Client: The target is an HD-GYP domain-containing protein from Bacteria, possibly one domain of a longer chain.
Target sequence: MALGDVYDALISRRVYKPPFSHRRAVEIIQEGRGGHFDPQVVDAFIACQEDLRQIALAHANHQDELEALEQTDDRRLTYSR
Starting antibody Fv, VH and VL: VH: EVQLVESGAEVKKPGASVKVSCKASGYTFTDYYMHWVRQAPGQRLEWMGWINAKNGNTKYSQKFQDRVTITRDTSASTAYMELSSLRSEDTAIYYCARPIYDYNDIAFLYAPYSYLYWGQGTLVTVSS VL: QSALTQPASVSGSPGQSITISCTGTSSDIGDDYIVSWFQQHPGKAPKLMLYDDDERPSGVSSRFSGSKSGNTASLTISGLQAEDEADYYCSSLALGTGLVFGGGTKLTVL

Co-folded model of the target and the binder:
């Protein structure tokens, strides 16, 4: 499965489940770098992630998908882990 | 029937190493990650790390990364966890666990910890 | 390491419903993170009761249900039975640290 298809699946509304935010989808893909995903493919995805987000925004069908795609702010990471 | 069968109990002295095996059957071993989770007496479950059975890549908990090595033998459908420089606080039951989602499921990426199958547990006792 | 906070113990009588909470931060729980629940009887390996916040594996009774609101996930057991007496753990993927388990909750059936 191409990384673009993975991204699209993560930010799409799932059956009875909210979509992941853009920020979270990028985090999931980055965590798979070198394990699940080829590092070079992840690096290319990171370089074009904003283009992919804009394409997804243009095709979003639900309000929660629109709101999740708008969440690019990493303020959720300000909490200590 | 999916089964994870671990090696027998071990008694070790401080400073030694232990290697626990986990033989898998009933599924395609290389389609799933294998995780290792331990539980000291009266303590919470504690994740140690995972291995991608297909390519051998690993990720370790920061707590253990200096002392743990997870490996596998695909021809034997077996994962191994080796913990070195043992201390008395390493006395615990060590479990292998397999997630519900295989390597190819998108859900694996965000929910790798849904352990549907567990080994029976291997007691490792470290006594001085 | 992120902390998932669970009550140390809960109790209920046969036939009642009880709820066990699991509280973290928005980086542990919430819409972006998935919670699993495990049951563990003494001397036994844990058993997966819920995954994907509220999904039951095959063979798990519909008396077990899950929900999530804000930074709190909940496991609810209805029609409480003596066999439900066990330790219960939540888990979540912690950003940058791997899998985190809650401290566990001992359920006593009186």
The structures and the binding outcomes discussed here all come from a structure prediction model, not from laboratory measurement.

Client: Trial 1 is VL D32->E, in CDR-L1. How is the favourability of binding predicted to change?

Consultant: It is predicted to stay about the same, so the reference remains the starting design. (Residues are numbered sequentially along each chain.) D32 hydrogen-bonds to the side chain and backbone of the target's S21, forms a salt bridge with its R23, and lies against R24, where its own backbone also makes a hydrogen bond. E32 keeps the S21 and R24 contacts and adds packing on F20, but the R23 salt bridge is gone. Both side chains are acidic, which probably explains why so much carries over.

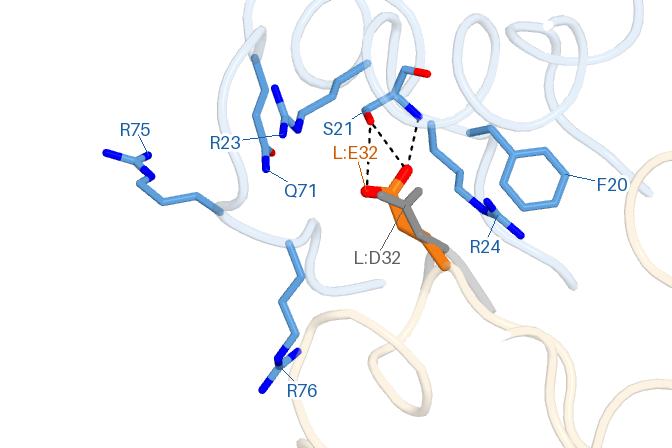
Close-up of VL D32->E, with the old side chain in gray, the new one in orange and target residues, including F20, S21, R23 and R24, in blue. Throughout, dashed lines are the polar contacts of just the one model drawn; the text goes by what most predictions agree on, which may be fewer bonds.

Client: Trial 2 is VL I34->Y, also in CDR-L1. Can this variant out-bind the reference?

Consultant: Yes, the model predicts that it can, and Y34 joins the reference. I34 packs on the target's F20 and does little else. Y34 keeps that contact, also packs on K17, and hydrogen-bonds to R14. On the other chain, VH I106 loses its packing on V6. A likely reason for the gain is that tyrosine offers both an aromatic ring and a polar hydroxyl, where isoleucine is only greasy.

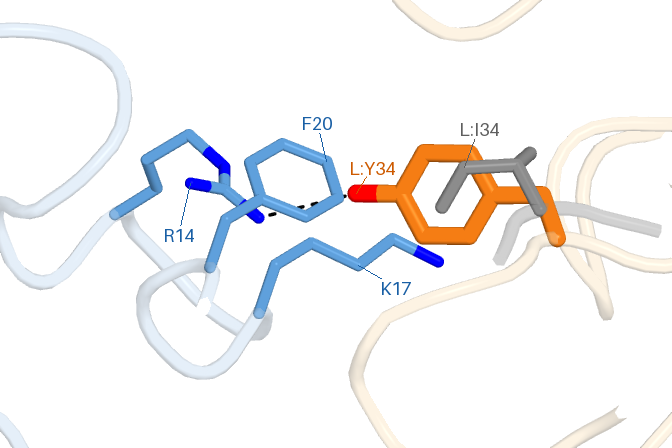
Close-up of VL I34->Y, with the target's R14, K17 and F20.

Client: Trial 3 is VH Y110->D, in CDR-H3. Claim: this variant is a better binder than the reference. Agree or disagree?

Consultant: Disagree; it is predicted to bind far worse, and the reference keeps Y110. That tyrosine packs on the target's L10 and F20. With D110 the model no longer places the binder with any confidence, so there are no new contacts to read. The likely problem is a small, charged side chain facing a greasy patch.

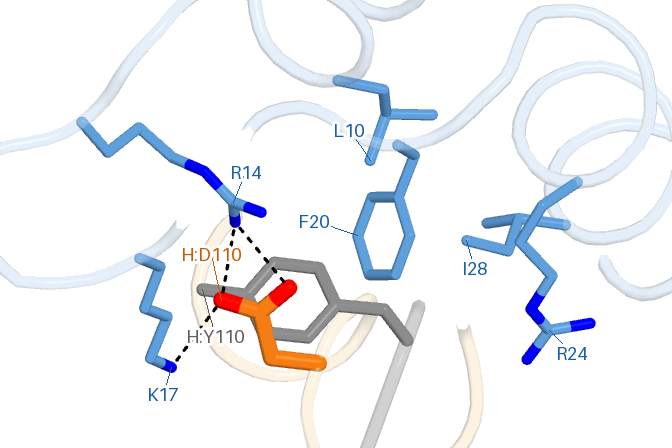
Close-up of VH Y110->D, with nearby target residues including L10, F20 and I28.

Client: Trial 4 is VL D32->E again, now alongside Y34. Would you expect it to destabilise the complex?

Consultant: No, predicted stability stays about the same, and the reference is unchanged. This time E32 keeps everything D32 does: the S21 hydrogen bonds, the R23 salt bridge and the contacts with R24. It also packs on F20 and S21. The binder shifts on the target, though. Y34 loses its contacts with R14 and K17, and VL D31 leaves P18, while VL D52 gains a salt bridge with K17. Gains and losses may roughly cancel.

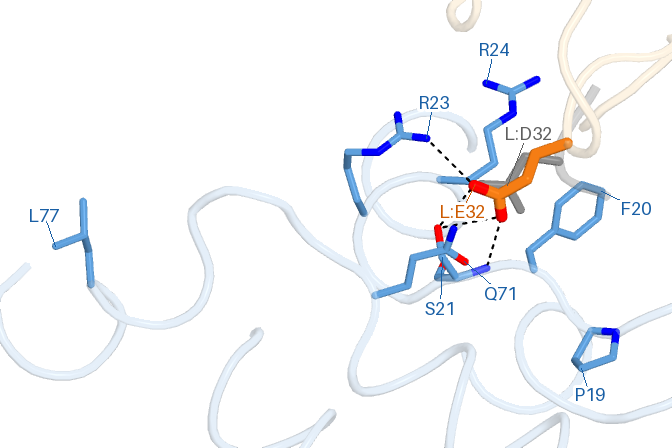
Close-up of VL D32->E beside Y34, with target residues including F20, S21, R23 and R24.

Client: Trial 5 makes two replacements together: VH L109->V in CDR-H3 and VL G96->E in CDR-L3. Do they strengthen the binder's hold on the target?

Consultant: No, binding is predicted to get weaker, and neither replacement is kept. L109 packs on the target's H36 and F37, whereas G96 has no steady contact with the target. In the double variant, neither new side chain is placed confidently. Valine is shorter than leucine, so lost packing is a plausible cause, but glutamate adds a charge at the same time. The trial cannot say which one does the harm.

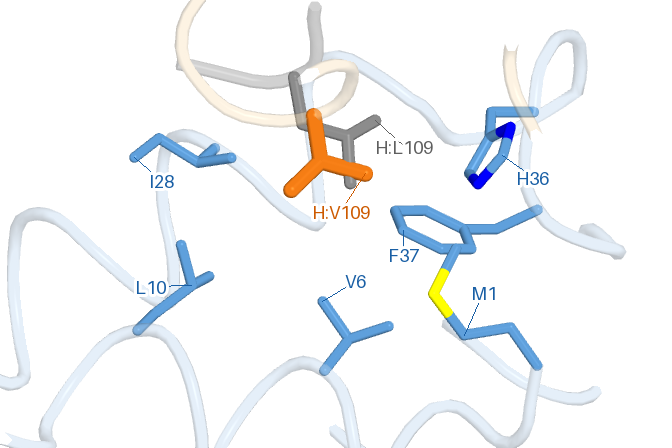
Close-up of VH L109->V, with target residues including H36 and F37.

Client: Trial 6 is VH Y110->W. How is the favourability of binding predicted to change here?

Consultant: It goes down, though not as steeply as with aspartate, and Y110 stays in the reference. W110 still packs on L10 and F20 and even adds R14, so its own contacts don't explain the drop. The losses are elsewhere: the binder shifts, VL D32 gives up its salt bridge with R23, and VL D31 leaves P18. Perhaps the bulkier ring costs the rest of the interface its fit.

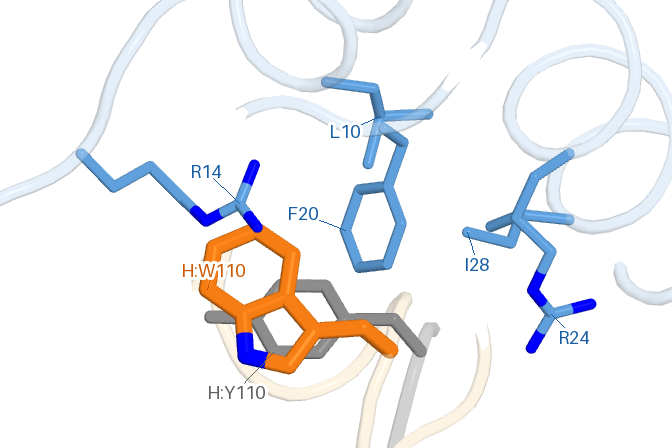
Close-up of VH Y110->W, with target residues including L10, R14 and F20.

Client: Trial 7 is VH Y33->D, in CDR-H1. Can this variant out-bind the reference?

Consultant: Yes, it is predicted to, and D33 joins Y34 in the reference. Y33 makes only slight contact with the target's G35 and H36. D33 hydrogen-bonds to H36, and as the binder resettles, VH W50 and N52 pack on that histidine too, with N52 adding a hydrogen bond. Some VL contacts go in exchange, among them D32's hydrogen bond to the backbone of S21. Swapping a large ring for a small acid probably suits a polar partner such as histidine.

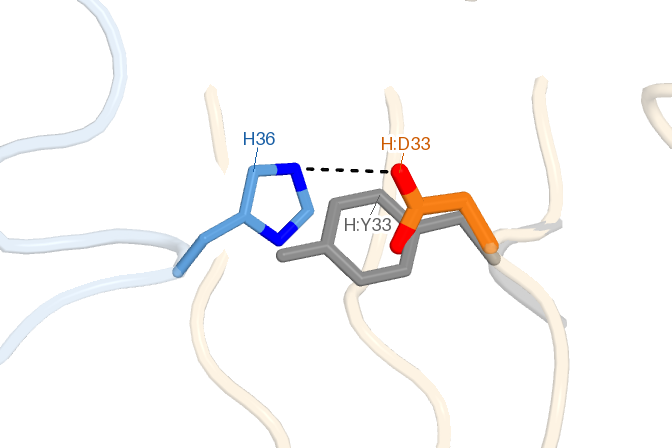
Close-up of VH Y33->D, with the old binder laid onto the new pose and the target's H36 shown.

Client: Trial 8 is VL Y34->I, which restores the starting residue. Claim: this variant is a better binder than the reference. Agree or disagree?

Consultant: Disagree; the two are predicted to be about equal, and the reference keeps Y34. The tyrosine packs on K17 and F20, while I34 has no steady contact with the target. Meanwhile VL D54 gains a salt bridge with K17, and D52 trades its own salt bridge there for a backbone hydrogen bond. Other acids holding K17 may make up for the missing ring. So the benefit of tyrosine seen in trial 2 does not show up clearly once D33 is present.

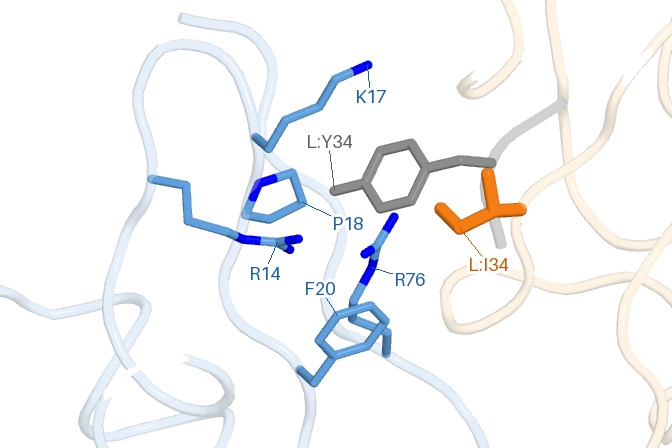
Close-up of VL Y34->I, with target residues including R14, K17 and F20.

Client: Trial 9 is VL D52->W, in CDR-L2. Would you expect it to destabilise the complex?

Consultant: Yes, the complex is predicted to be much less stable, and D52 stays. D52 packs on the target's K17 and forms a salt bridge with it. W52 has no confident placement. Tryptophan is bulky and uncharged, so it cannot replace the attraction between an acid and a lysine, which is the likeliest reason for the fall.

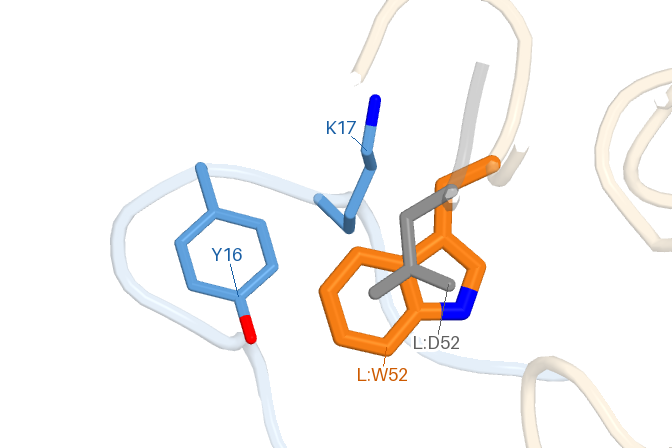
Close-up of VL D52->W, with the target's Y16 and K17.

Client: Trial 10 goes back to VH 110, with Y110->N. Does it strengthen the hold on the target?

Consultant: No, binding is predicted to become far weaker, and the reference does not change. In the current reference Y110 packs on L10, F20 and I28. N110 leaves the model without a confident arrangement. Asparagine is uncharged, so charge alone can't be what spoils this position; a small polar side chain probably gives the greasy patch too little to pack against.

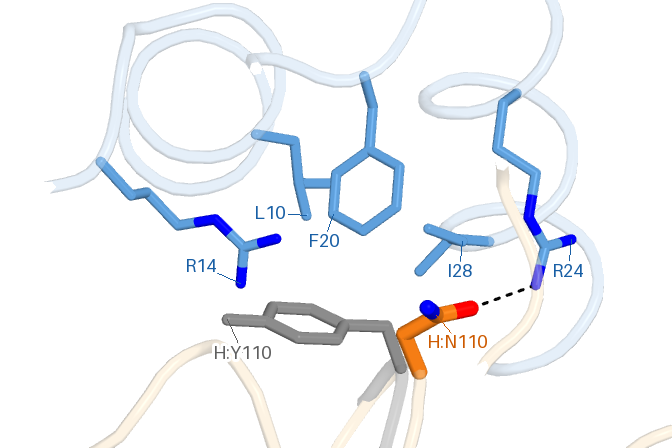
Close-up of VH Y110->N, with target residues including L10, F20 and I28.

Client: Trial 11 is VH Y110->K. How is the favourability of binding predicted to change?

Consultant: It goes down sharply, and Y110 is retained. Again the packing on L10, F20 and I28 has no confident successor. Lysine is long, so reach is not obviously lacking. More likely, its positive charge is poorly suited to greasy neighbours, with the target's R14 also close by.

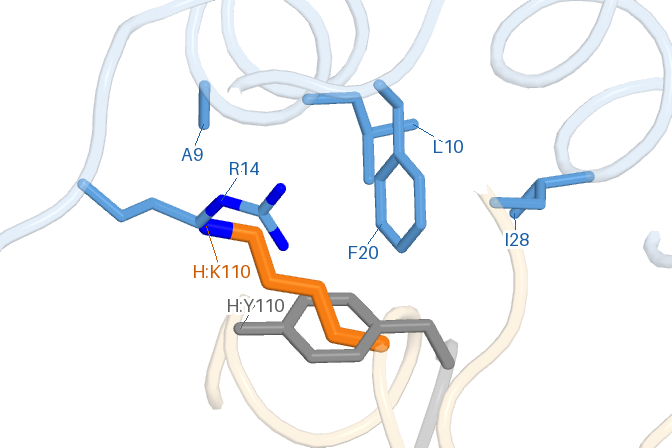
Close-up of VH Y110->K, with target residues including L10, R14, F20 and I28.

Client: Trial 12 is VH Y110->L. Can this greasy variant out-bind the reference?

Consultant: No, it is predicted to fall far short, and the reference stands. L110 is not placed confidently either, although leucine is as greasy as the patch it would face. Greasiness by itself therefore seems insufficient, and the aromatic ring probably matters.

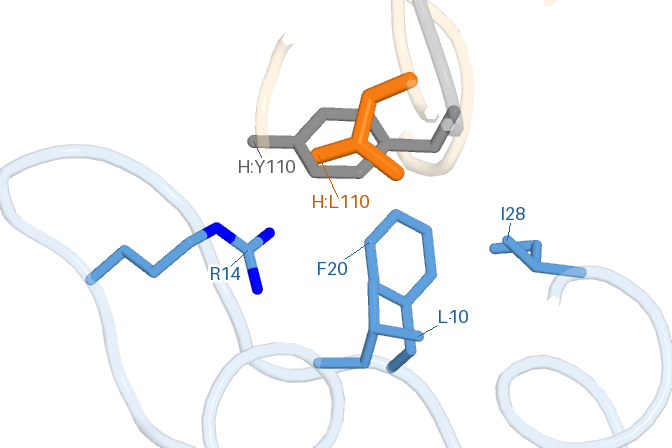
Close-up of VH Y110->L, with target residues including L10, F20 and I28.

Client: Trial 13 is VH N52->Y, in CDR-H2. Claim: this variant is a better binder than the reference. Agree or disagree?

Consultant: Disagree; it is predicted to be about equal, so N52 stays. N52 both packs on and hydrogen-bonds to the target's H36. Y52 keeps the packing and loses the hydrogen bond. Nearby, VH D33 now packs on H36 and L109 on I28, but VH N55 drops its hydrogen bond to the backbone of G35. A ring against histidine may offset the lost polar contact.

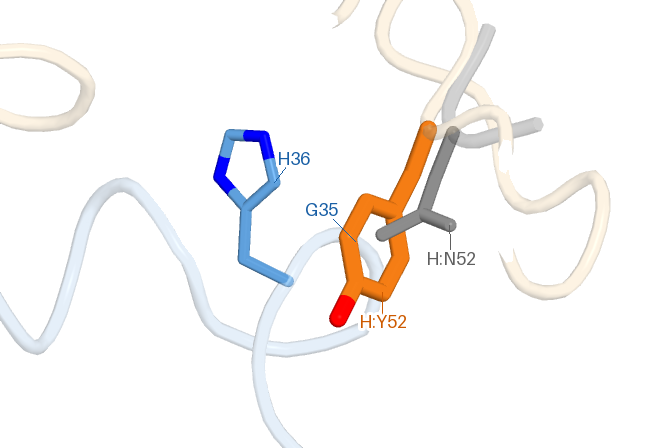
Close-up of VH N52->Y, with the target's G35 and H36.

Client: Trial 14 is VL L95->N, in CDR-L3. Would you expect it to destabilise the complex?

Consultant: No, predicted stability stays roughly where it was, and L95 is kept. L95 packs on the target's E27; N95 hydrogen-bonds to it instead. A polar side chain can plausibly pair with an acid about as well as leucine rests against it.

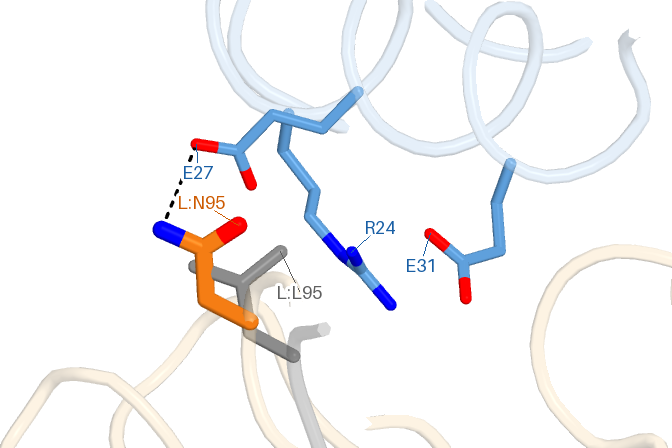
Close-up of VL L95->N, with the target's R24, E27 and E31.

Client: Trial 15 pairs VL D32->E with VL L99->A, in CDR-L3. Do they strengthen the hold on the target?

Consultant: Yes, binding is predicted to be stronger, and both replacements enter the reference. Just before this trial, D32 only packs on F20 and R24. E32 packs there and on S21, hydrogen-bonds to S21's side chain and backbone, forms a salt bridge with R23, and makes a backbone hydrogen bond to R24. Position 99 has no steady target contact before or after. The longer acid's reach may help, but D32->E alone ties in trials 1 and 4, and neither replacement is tested alone beside D33, so the credit stays open.

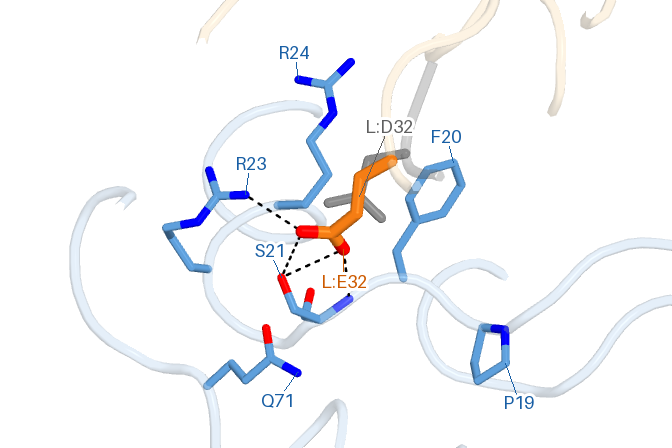
Close-up of VL D32->E from the paired trial, with target residues including F20, S21, R23 and R24.

Client: Which design stands as the overall best?

Consultant: The trial 15 design, carrying VH D33 with VL E32, Y34 and A99. It is predicted to bind far better than the starting design, and its modelled interface is confident.
Final VH and VL: VH: EVQLVESGAEVKKPGASVKVSCKASGYTFTDYDMHWVRQAPGQRLEWMGWINAKNGNTKYSQKFQDRVTITRDTSASTAYMELSSLRSEDTAIYYCARPIYDYNDIAFLYAPYSYLYWGQGTLVTVSS VL: QSALTQPASVSGSPGQSITISCTGTSSDIGDEYYVSWFQQHPGKAPKLMLYDDDERPSGVSSRFSGSKSGNTASLTISGLQAEDEADYYCSSLALGTGAVFGGGTKLTVL

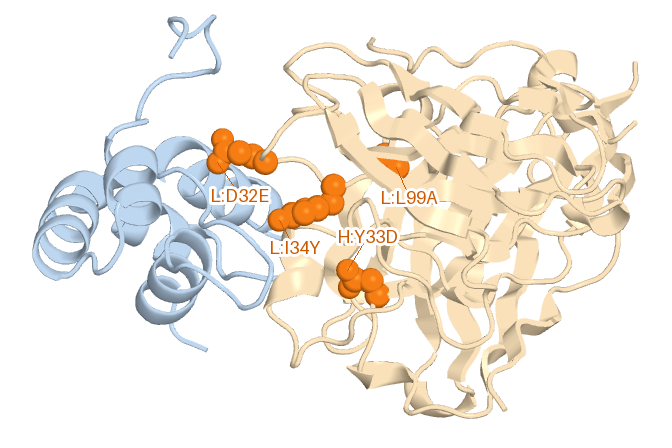
The whole final complex, with the target in pale blue, the binder in pale orange and the side chains that differ from the start as orange spheres.

Client: What does this target want from a binder?

Consultant: The predictions favor these choices.

At VH 110, keep tyrosine against L10, F20 and I28. Aspartate, asparagine, lysine and leucine all fare far worse, and tryptophan is worse too, so neither greasiness nor a ring is enough alone.

Around H36, favor a small acid at VH 33. VH 52 accepts asparagine or tyrosine. Leucine at VH 109 packs on H36 and F37, but its value is unproven, because valine is tried only together with VL G96->E.

For the basic stretch, keep an acid at VL 32, facing R23 and R24. Aspartate and glutamate tie when exchanged alone; glutamate is in the best design, though its gain arrives with L99->A. Keep aspartate at VL 52 for K17 and avoid tryptophan there.

VL 34 suits tyrosine, but isoleucine ties once VH D33 is present. At VL 95, leucine and asparagine both serve beside E27.

VH N55 and N57 hydrogen-bond to the backbone of the target's glycines, G34 and G35. No trial changes them, so keeping them is a cautious choice, not a tested one.